User: An exposed tryptophan sits on a helix of my target, 4a-hydroxytetrahydrobiopterin dehydratase from Stramenopiles, and a 75-residue minibinder is modelled against it.

Target: MSLLRPVFRRCMSTSVPKRLTTEERTAALKTIDASWKLVEGRDAIKRDFAFRDFNEAWSFMSRTALIAEQGCHHPEWFNVYNRVEVTLSTHDCGGLSMNDIAMAKHMDAFAATLVK

Starting binder: SPKEDTLDTLRRGLENIGLTMLSAEIVRLGKDTFRVRAVVRDDLDGRIYKVKIVFFLPPPDSPEKPSVISVGFYQ

A model of the two together, with the target as the first chain:
């Protein structure tokens, strides 16, 4: 059983997100937490979150899922206990888009709220 | 009860990140596997979601660690 499955999109948008150019990607990465790293061999970013316990981890995932549903953009992620491994990329454009950056910013903010 | 304790823990966690659990039910799907269906409000914009969480929650004395299997939505 997958830890995350794409849900049916409720968004009726037909526009395909724009894939970031190398220069746009470099600039965008400066706007998110430095813990986000480029994935080797893939136009994607990854961050491993560590929380205090399981309750914080699934609370983080639950909050993120709501934003993902609102924006019709869902992370690839995996959880064991206090850790959540997140990979962001936009399948519709074959790489990173601003949707990934916006999601990363939300996740950075949610994690900062939990980690005091 | 263990189920009520689990729901209370979930409720407090959601409140810490700006979500109000309006109602919830929890059912056992198998050994140490559970599904929560919750109606939650996003406190920022007042929107209501029907959230489904499936998770593995072994006994406290188990060497196994809990994990979220899926987070999704239900109708």
């Amino acid at each position: 059983m997958s830890l995350l499955r794409p849900v049916f999109r409720r968004c009726m948008s037909t526009s395909v997100p724009k894939r970031l150019t190398t220069e746009e990607r470099t600039a965008a990465l400066k706007t998110i937490d430095a813990s986000w790293k480029l994935v080797e061999g893939r136009d994607a970013i990854k961050r491993d979150f560590a929380f205090r316990d399981f309750n914080e981890a699934w609370s983080f995932m639950s909050r993120t899922a709501l934003i993902a549903e609102q924006g019709c953009h869902h992370p690839e992620w995996f959880n064991v206990y206090n850790r959540v491994e997140v990979t962001l990329s936009t399948h519709d454009c074959g790489g990173l888009s601003m949707n990934d950056i916006a999601m990363a910013k939300h996740m950075d903010a949610f994690a900062a709220t939990l980690v005091k | 009860s263990p189920k009520e304790d689990t729901l209370d823990t979930l409720r407090r966690g959601l409140e810490n990140i700006g979500l109000t659990m309006l109602s919830a039910e929890i059912v056992r799907l198998g050994k140490d596997t559970f599904r929560v269906r919750a109606v939650v409000r996003d406190d920022l914009d007042g929107r209501i979601y029907k959230v489904k969480i499936v998770f593995f929650l072994p006994p406290p004395d188990s060497p196994e660690k809990p994990s979220v299997i899926s987070v999704g939505f239900y109708q």

How do they meet?

Reply: The binder's helix and strands surround that tryptophan, target W58, and cover the nearby hydrophobic target residues F54 and L66. Polar contacts reach target S59, R63 and Q70. The structures and binding effects here are all a model's plausible predictions, with nothing measured.

User: What do the replacements L10Y and L14G do in the binder's helix?

Reply: Computed binding goes down sharply, and the variant has no reliable placement. Binder L10 originally rests on target W58, while L14 grazes target S59 and S62. Tyrosine may crowd the tryptophan and glycine may loosen the helix, but this step cannot separate them.

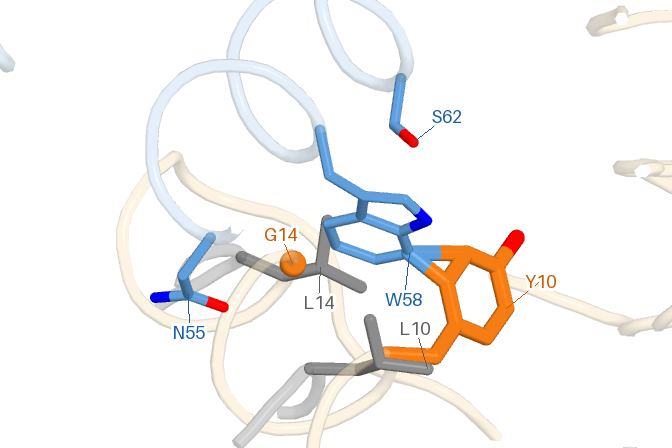
L10Y and L14G near target N55, W58 and S62, with old side chains gray, new ones orange and target residues blue. Dashes in these pictures mark polar contacts in a single prediction; some don't hold up in repeat predictions, and the text doesn't count them.

User: And R47Q, in the third strand?

Reply: It is predicted to weaken binding relative to the start. The arginine only brushes target Q70, and glutamine makes no lasting contact. Binder T9 gains a backbone hydrogen bond to target N55, so the contacts do not readily explain the decline.

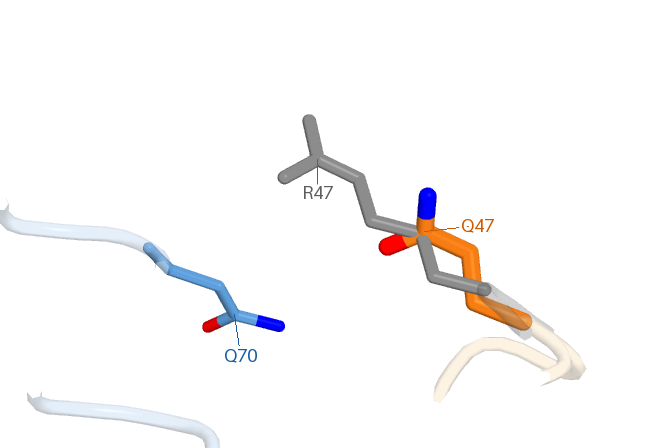
R47Q beside target Q70.

User: What about G13M in the helix with D42A in the second strand?

Reply: The pair is predicted to weaken binding greatly, leaving no dependable pose. In the start, the backbone of binder G13 hydrogen-bonds to target S59, and binder D42 forms a salt bridge with target R63. Methionine may obstruct the helix's close approach, and alanine has no charge to pair with arginine.

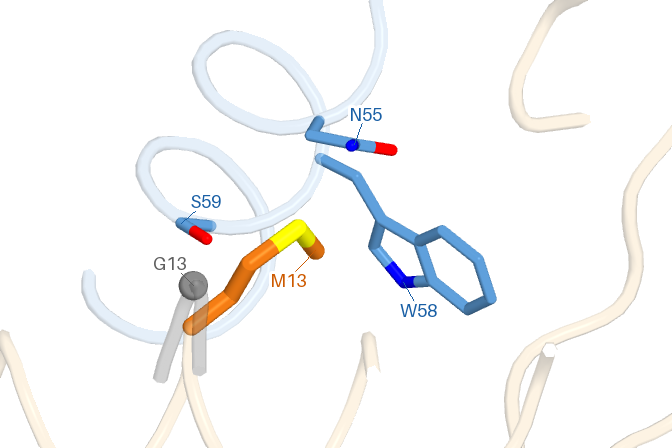
G13M near target N55, W58 and S59.

User: How do the strand replacements D42Q, Y49F and I69Q fare?

Reply: Computed binding goes down. Binder Q42 loses the salt bridge to target R63 and only skims target L66 and Q70. Binder F49 still lies against target L66 but lacks the hydroxyl that bonds to target Q70. Binder position 69 makes no stable contact either way, and binder I17 leaves target F110. The lost polar pairings are plausible causes.

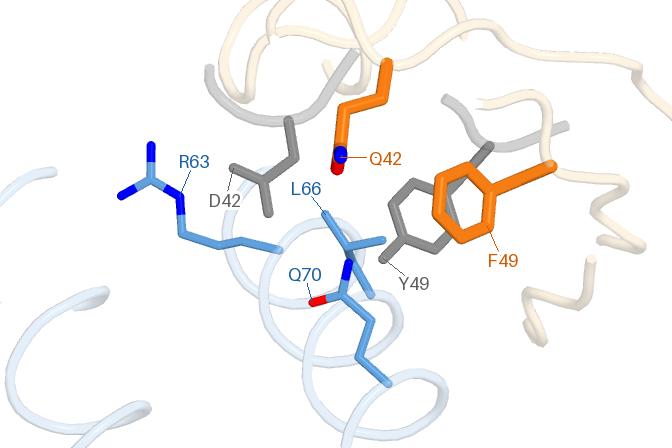
Y49F and D42Q with target R63, L66 and Q70.

User: Suppose the strands carry L19V, Y49I and F55E.

Reply: Computed binding falls a long way, and the pose becomes uncertain. In the start, binder L19 lies against target R63 and L66, binder Y49 against target L66 and Q70, and binder F55 just reaches target F54. Shorter branched residues may cover this surface poorly, and glutamate brings charge near an aromatic ring.

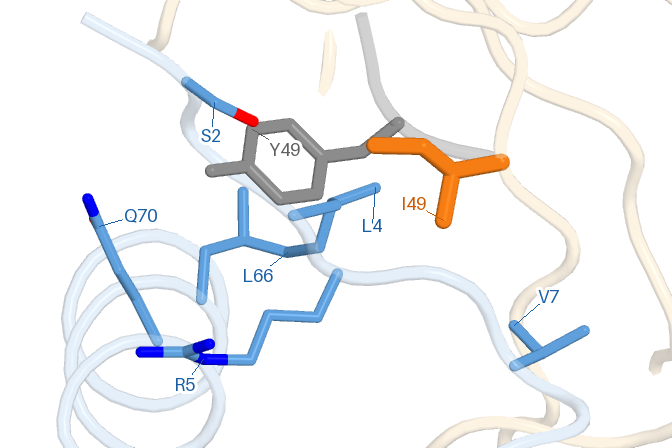
Y49I with target residues including L66 and Q70.

User: What happens with T9H and I17E in the helix, plus Y49L?

Reply: They are predicted to weaken binding severely, with no trustworthy complex. Binder T9 originally touches target N55, and binder I17 meets target R63, F110 and L114. Glutamate may suit that largely oily patch badly, while leucine cannot reproduce the tyrosine's hydrogen bond to target Q70.

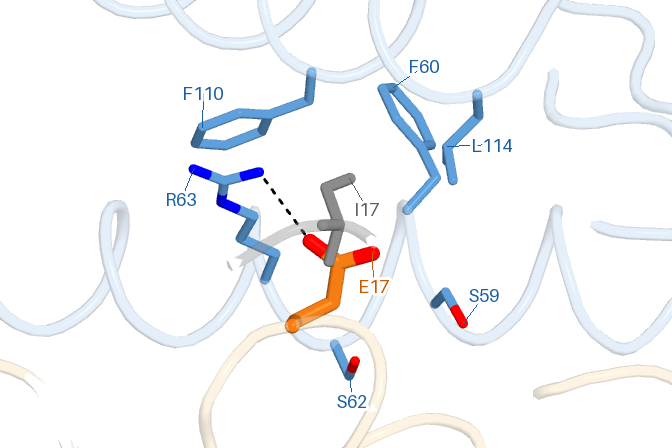
I17E near target S59, R63, F110 and L114.

User: And D45L in a loop, with F55G and V68L in the strands?

Reply: Computed binding drops steeply, without a settled pose, so the start remains the best design so far. Binder V68 nestles among target F54, W58, M61 and N79, where leucine may be too large. Binder D45 and F55 contact the target only lightly, though glycine could destabilize the strand.

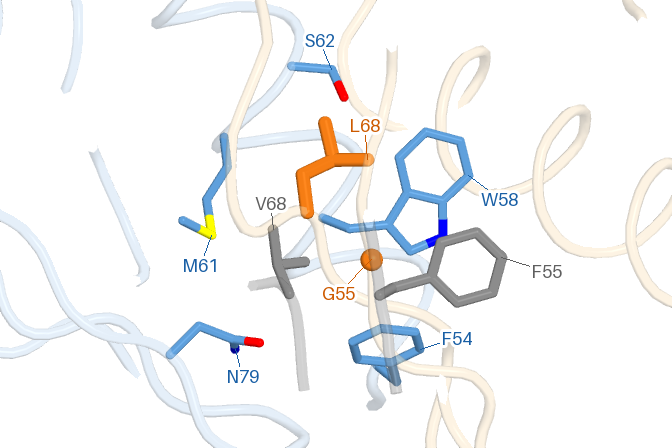
V68L and F55G laid onto the earlier design's pose, near target F54, W58, M61 and N79.

User: What about F55I with the loop replacement K65V?

Reply: Computed binding goes up, making this the best design so far, and both replacements carry forward. Binder I55 packs against target F54 and binder V65 against target Y81, where the old residues make only glancing contact. Compact hydrophobic side chains may fit these rings more closely, though neither replacement is tested alone.

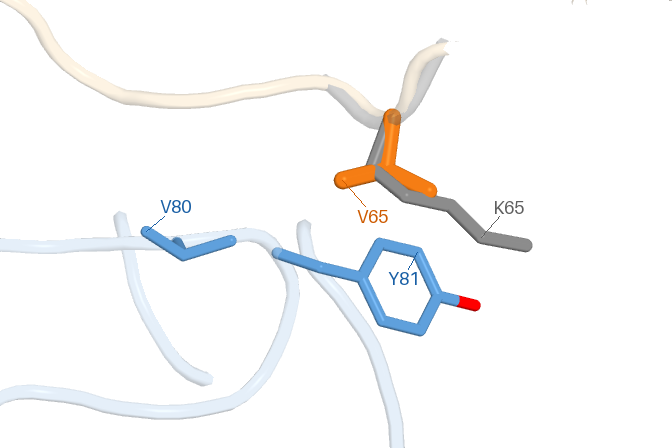
K65V beside target V80 and Y81.

User: On that design, what do V68T and the C-terminal Q75M do?

Reply: They are predicted to weaken binding markedly, and no clear pose emerges. Binder Q75 has no regular target contact, so suspicion falls on binder position 68. Threonine resembles valine in shape but would put a hydroxyl among the nonpolar target residues F54, W58 and M61.

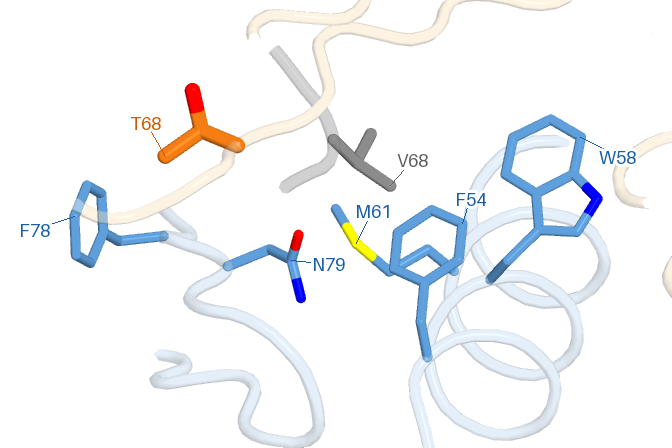
V68T among target F54, W58, M61 and N79.

User: How about L10T and I17Y, with S67F in the fourth strand?

Reply: Computed binding goes far down, with the binder's placement unresolved. Threonine may cover target W58 less well than leucine does. Tyrosine adds bulk where binder I17 meets target R63, F110, T113 and L114, as does phenylalanine where binder S67 skirts target F54 and N79 through Y81. Any of them could contribute.

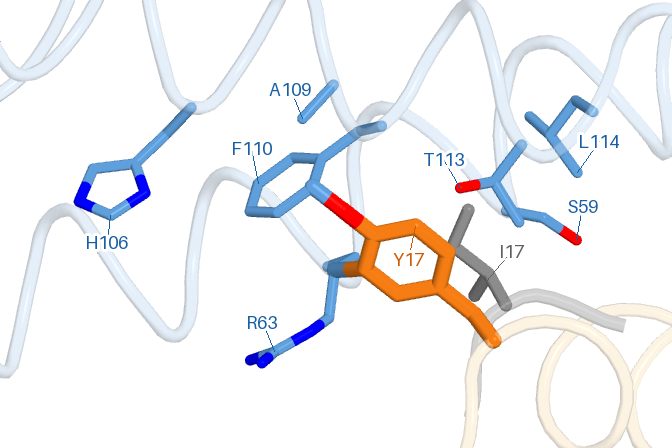
I17Y near target R63, F110, T113 and L114.

User: What does P66Y do on its own, in the loop before that strand?

Reply: It is predicted to strengthen binding and joins the best design so far. Tyrosine keeps proline's packing against target F54 and its backbone hydrogen bond with target Y81, but no longer packs against Y81.

The helix contacts also shift. Binder T9 moves from target N55 to F54, binder L10 gains a backbone hydrogen bond to target W58, and binder N16 bonds to target S59, while binder I17 leaves target F110 and L114. The benefit may therefore be indirect.

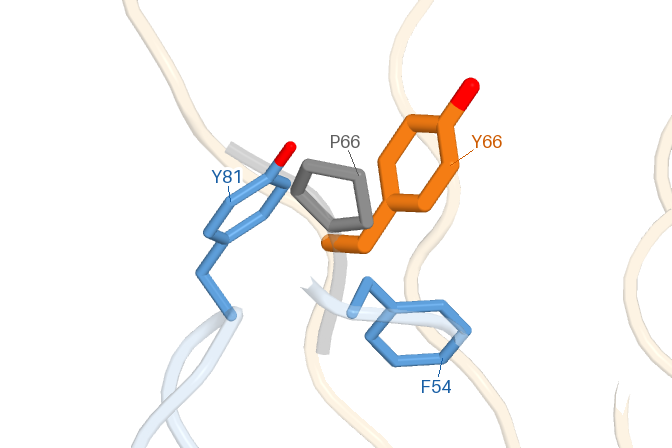
P66Y with target F54 and Y81.

User: And R12S and G13I in the helix, with L44Y in a loop?

Reply: Computed binding goes down heavily, and there is no credible pose. Binder R12 only grazes target N55, and binder L44 has no persistent contact. The likelier problem is isoleucine's bulk where binder G13 brings its backbone up to target S59.

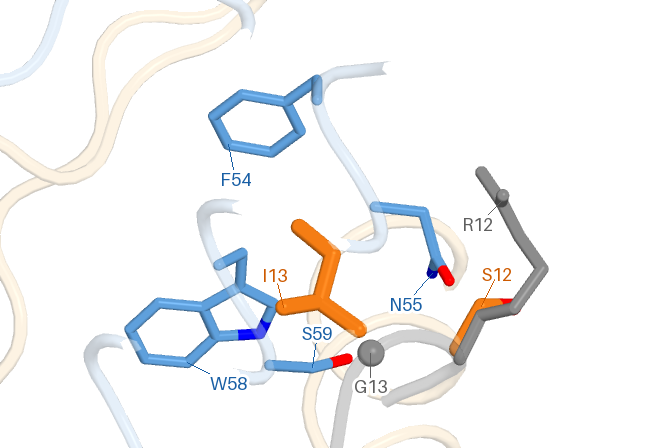
G13I and R12S laid onto the earlier design's pose, near target F54, N55, W58 and S59.

User: What if R12S comes with V65K instead?

Reply: Computed binding stays about level, and neither is kept. Binder S12 hydrogen-bonds to target N55, and lysine packs against target Y81 as valine does. Elsewhere contacts trade off: binder N16 gains a bond to target N55, for example, while binder L19 loses target S62 and R63. This suggests that binder position 65 does not require valine.

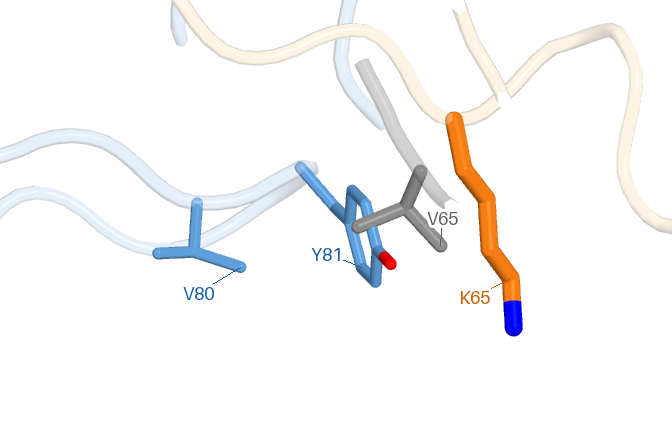
V65K beside target V80 and Y81.

User: How does a step with L19Y, D42Q and Y49L turn out?

Reply: It is predicted to weaken binding drastically, leaving the pose in doubt. Binder L19 fits against target S62, R63 and L66, where tyrosine may be too bulky. The other replacements remove the charge that pairs with target R63 and the hydroxyl that bonds to target Q70.

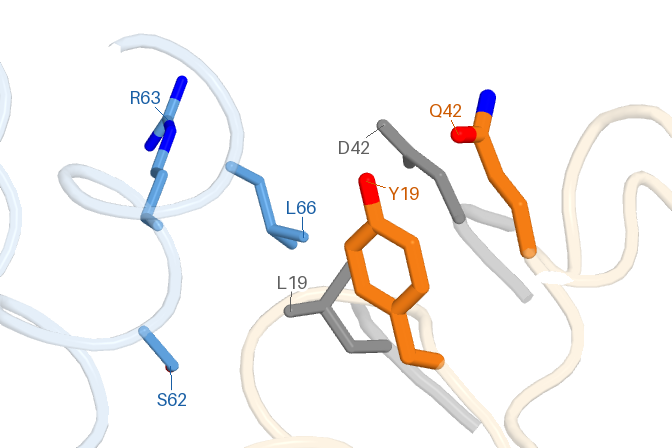
L19Y and D42Q near target S62, R63 and L66.

User: And L19I alone?

Reply: Predicted binding is essentially unchanged, so leucine stays. Isoleucine holds target R63 and L66 but loses S62, and binder I17 regains target F110. A similarly sized aliphatic residue seems to do the same job.

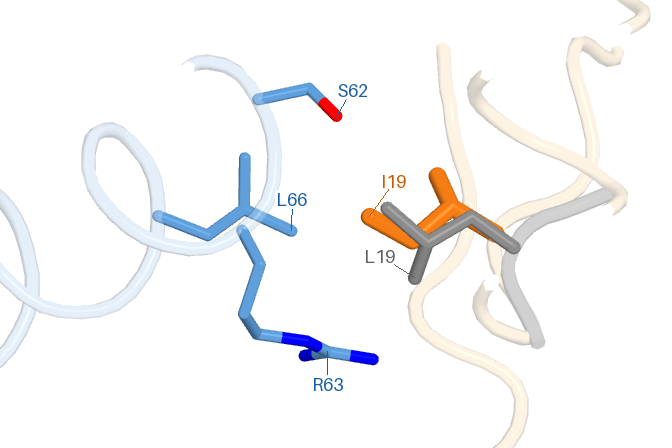
L19I against target S62, R63 and L66.

User: What about G13Q by itself?

Reply: Computed binding plunges, and the binder finds no convincing position. This step isolates the glycine, whose backbone bonds to target S59. Together with the methionine and isoleucine variants, it suggests that the helix lies too close to the target to admit a sizeable side chain here.

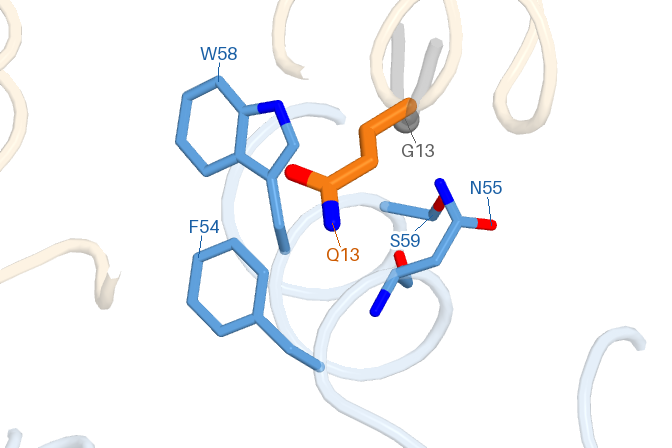
G13Q laid onto the earlier design's pose, near target F54, N55, W58 and S59.

User: What does F73P do in the fourth strand?

Reply: It is predicted to weaken binding by a wide margin, with no reliable pose. Binder F73 covers target A65, L66 and E69. Proline removes that aromatic surface and a backbone hydrogen-bond donor, so it may harm both the contact and the sheet.

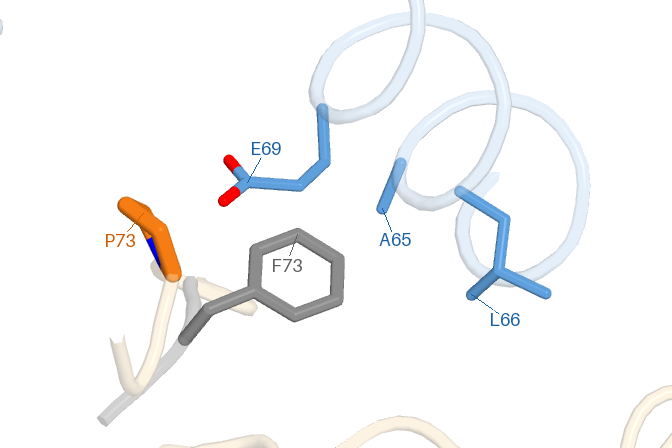
F73P laid onto the earlier design's pose, near target A65, L66 and E69.

User: And I17A, G18N in the adjoining loop, and Y66P?

Reply: Computed binding goes up, and all three are kept. Binder A17 retains isoleucine's packing against target S59 and backbone bond to target R63, but stops packing against R63. Binder N18, like glycine, only brushes that arginine. Binder P66 regains packing against target Y81, and binder D42 now also rests on target L66.

Since P66Y alone raises computed binding, the gain may come from the helix end, but nothing isolates it.

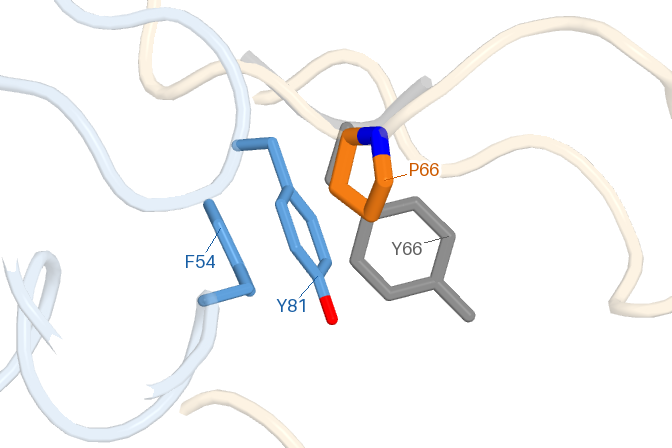
Y66P with target F54 and Y81.

User: Which design is best overall?

Reply: That one, with computed binding far above the start and a confidently predicted interface. It differs from the start by I17A, G18N, F55I and K65V.

Final binder: SPKEDTLDTLRRGLENANLTMLSAEIVRLGKDTFRVRAVVRDDLDGRIYKVKIVIFLPPPDSPEVPSVISVGFYQ

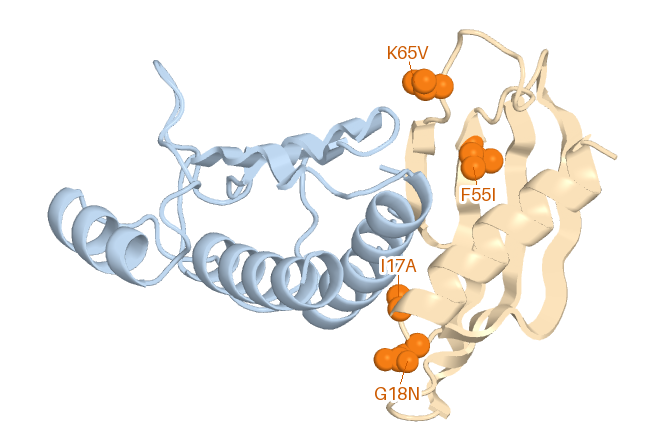
The final complex, with the target pale blue, the binder pale orange and side chains that differ from the start as orange spheres.

User: So what does this target want from a binder?

Reply: The predictions favor close hydrophobic cover of target F54 and W58, supplied by binder L10, L14, I53, I55, V68 and V71. Around target L66, they favor leucine or isoleucine at binder position 19 and the ring of binder F73. Beside these, binder D42 supplies a negative charge for target R63, and binder Y49 a hydroxyl for target Q70. Binder residues 66 to 68 add hydrogen bonds with target N79 and Y81.

They also favor glycine at binder position 13, with more latitude at 17 (isoleucine or alanine), 65 (valine or lysine) and 66 (proline or tyrosine). The clearest things to avoid in the binder are bulk at 13, proline at 73 and, less severely, glutamine in place of R47. Combined replacements also argue against a larger or polar residue at 68, and against giving up the polar contacts of D42 and Y49.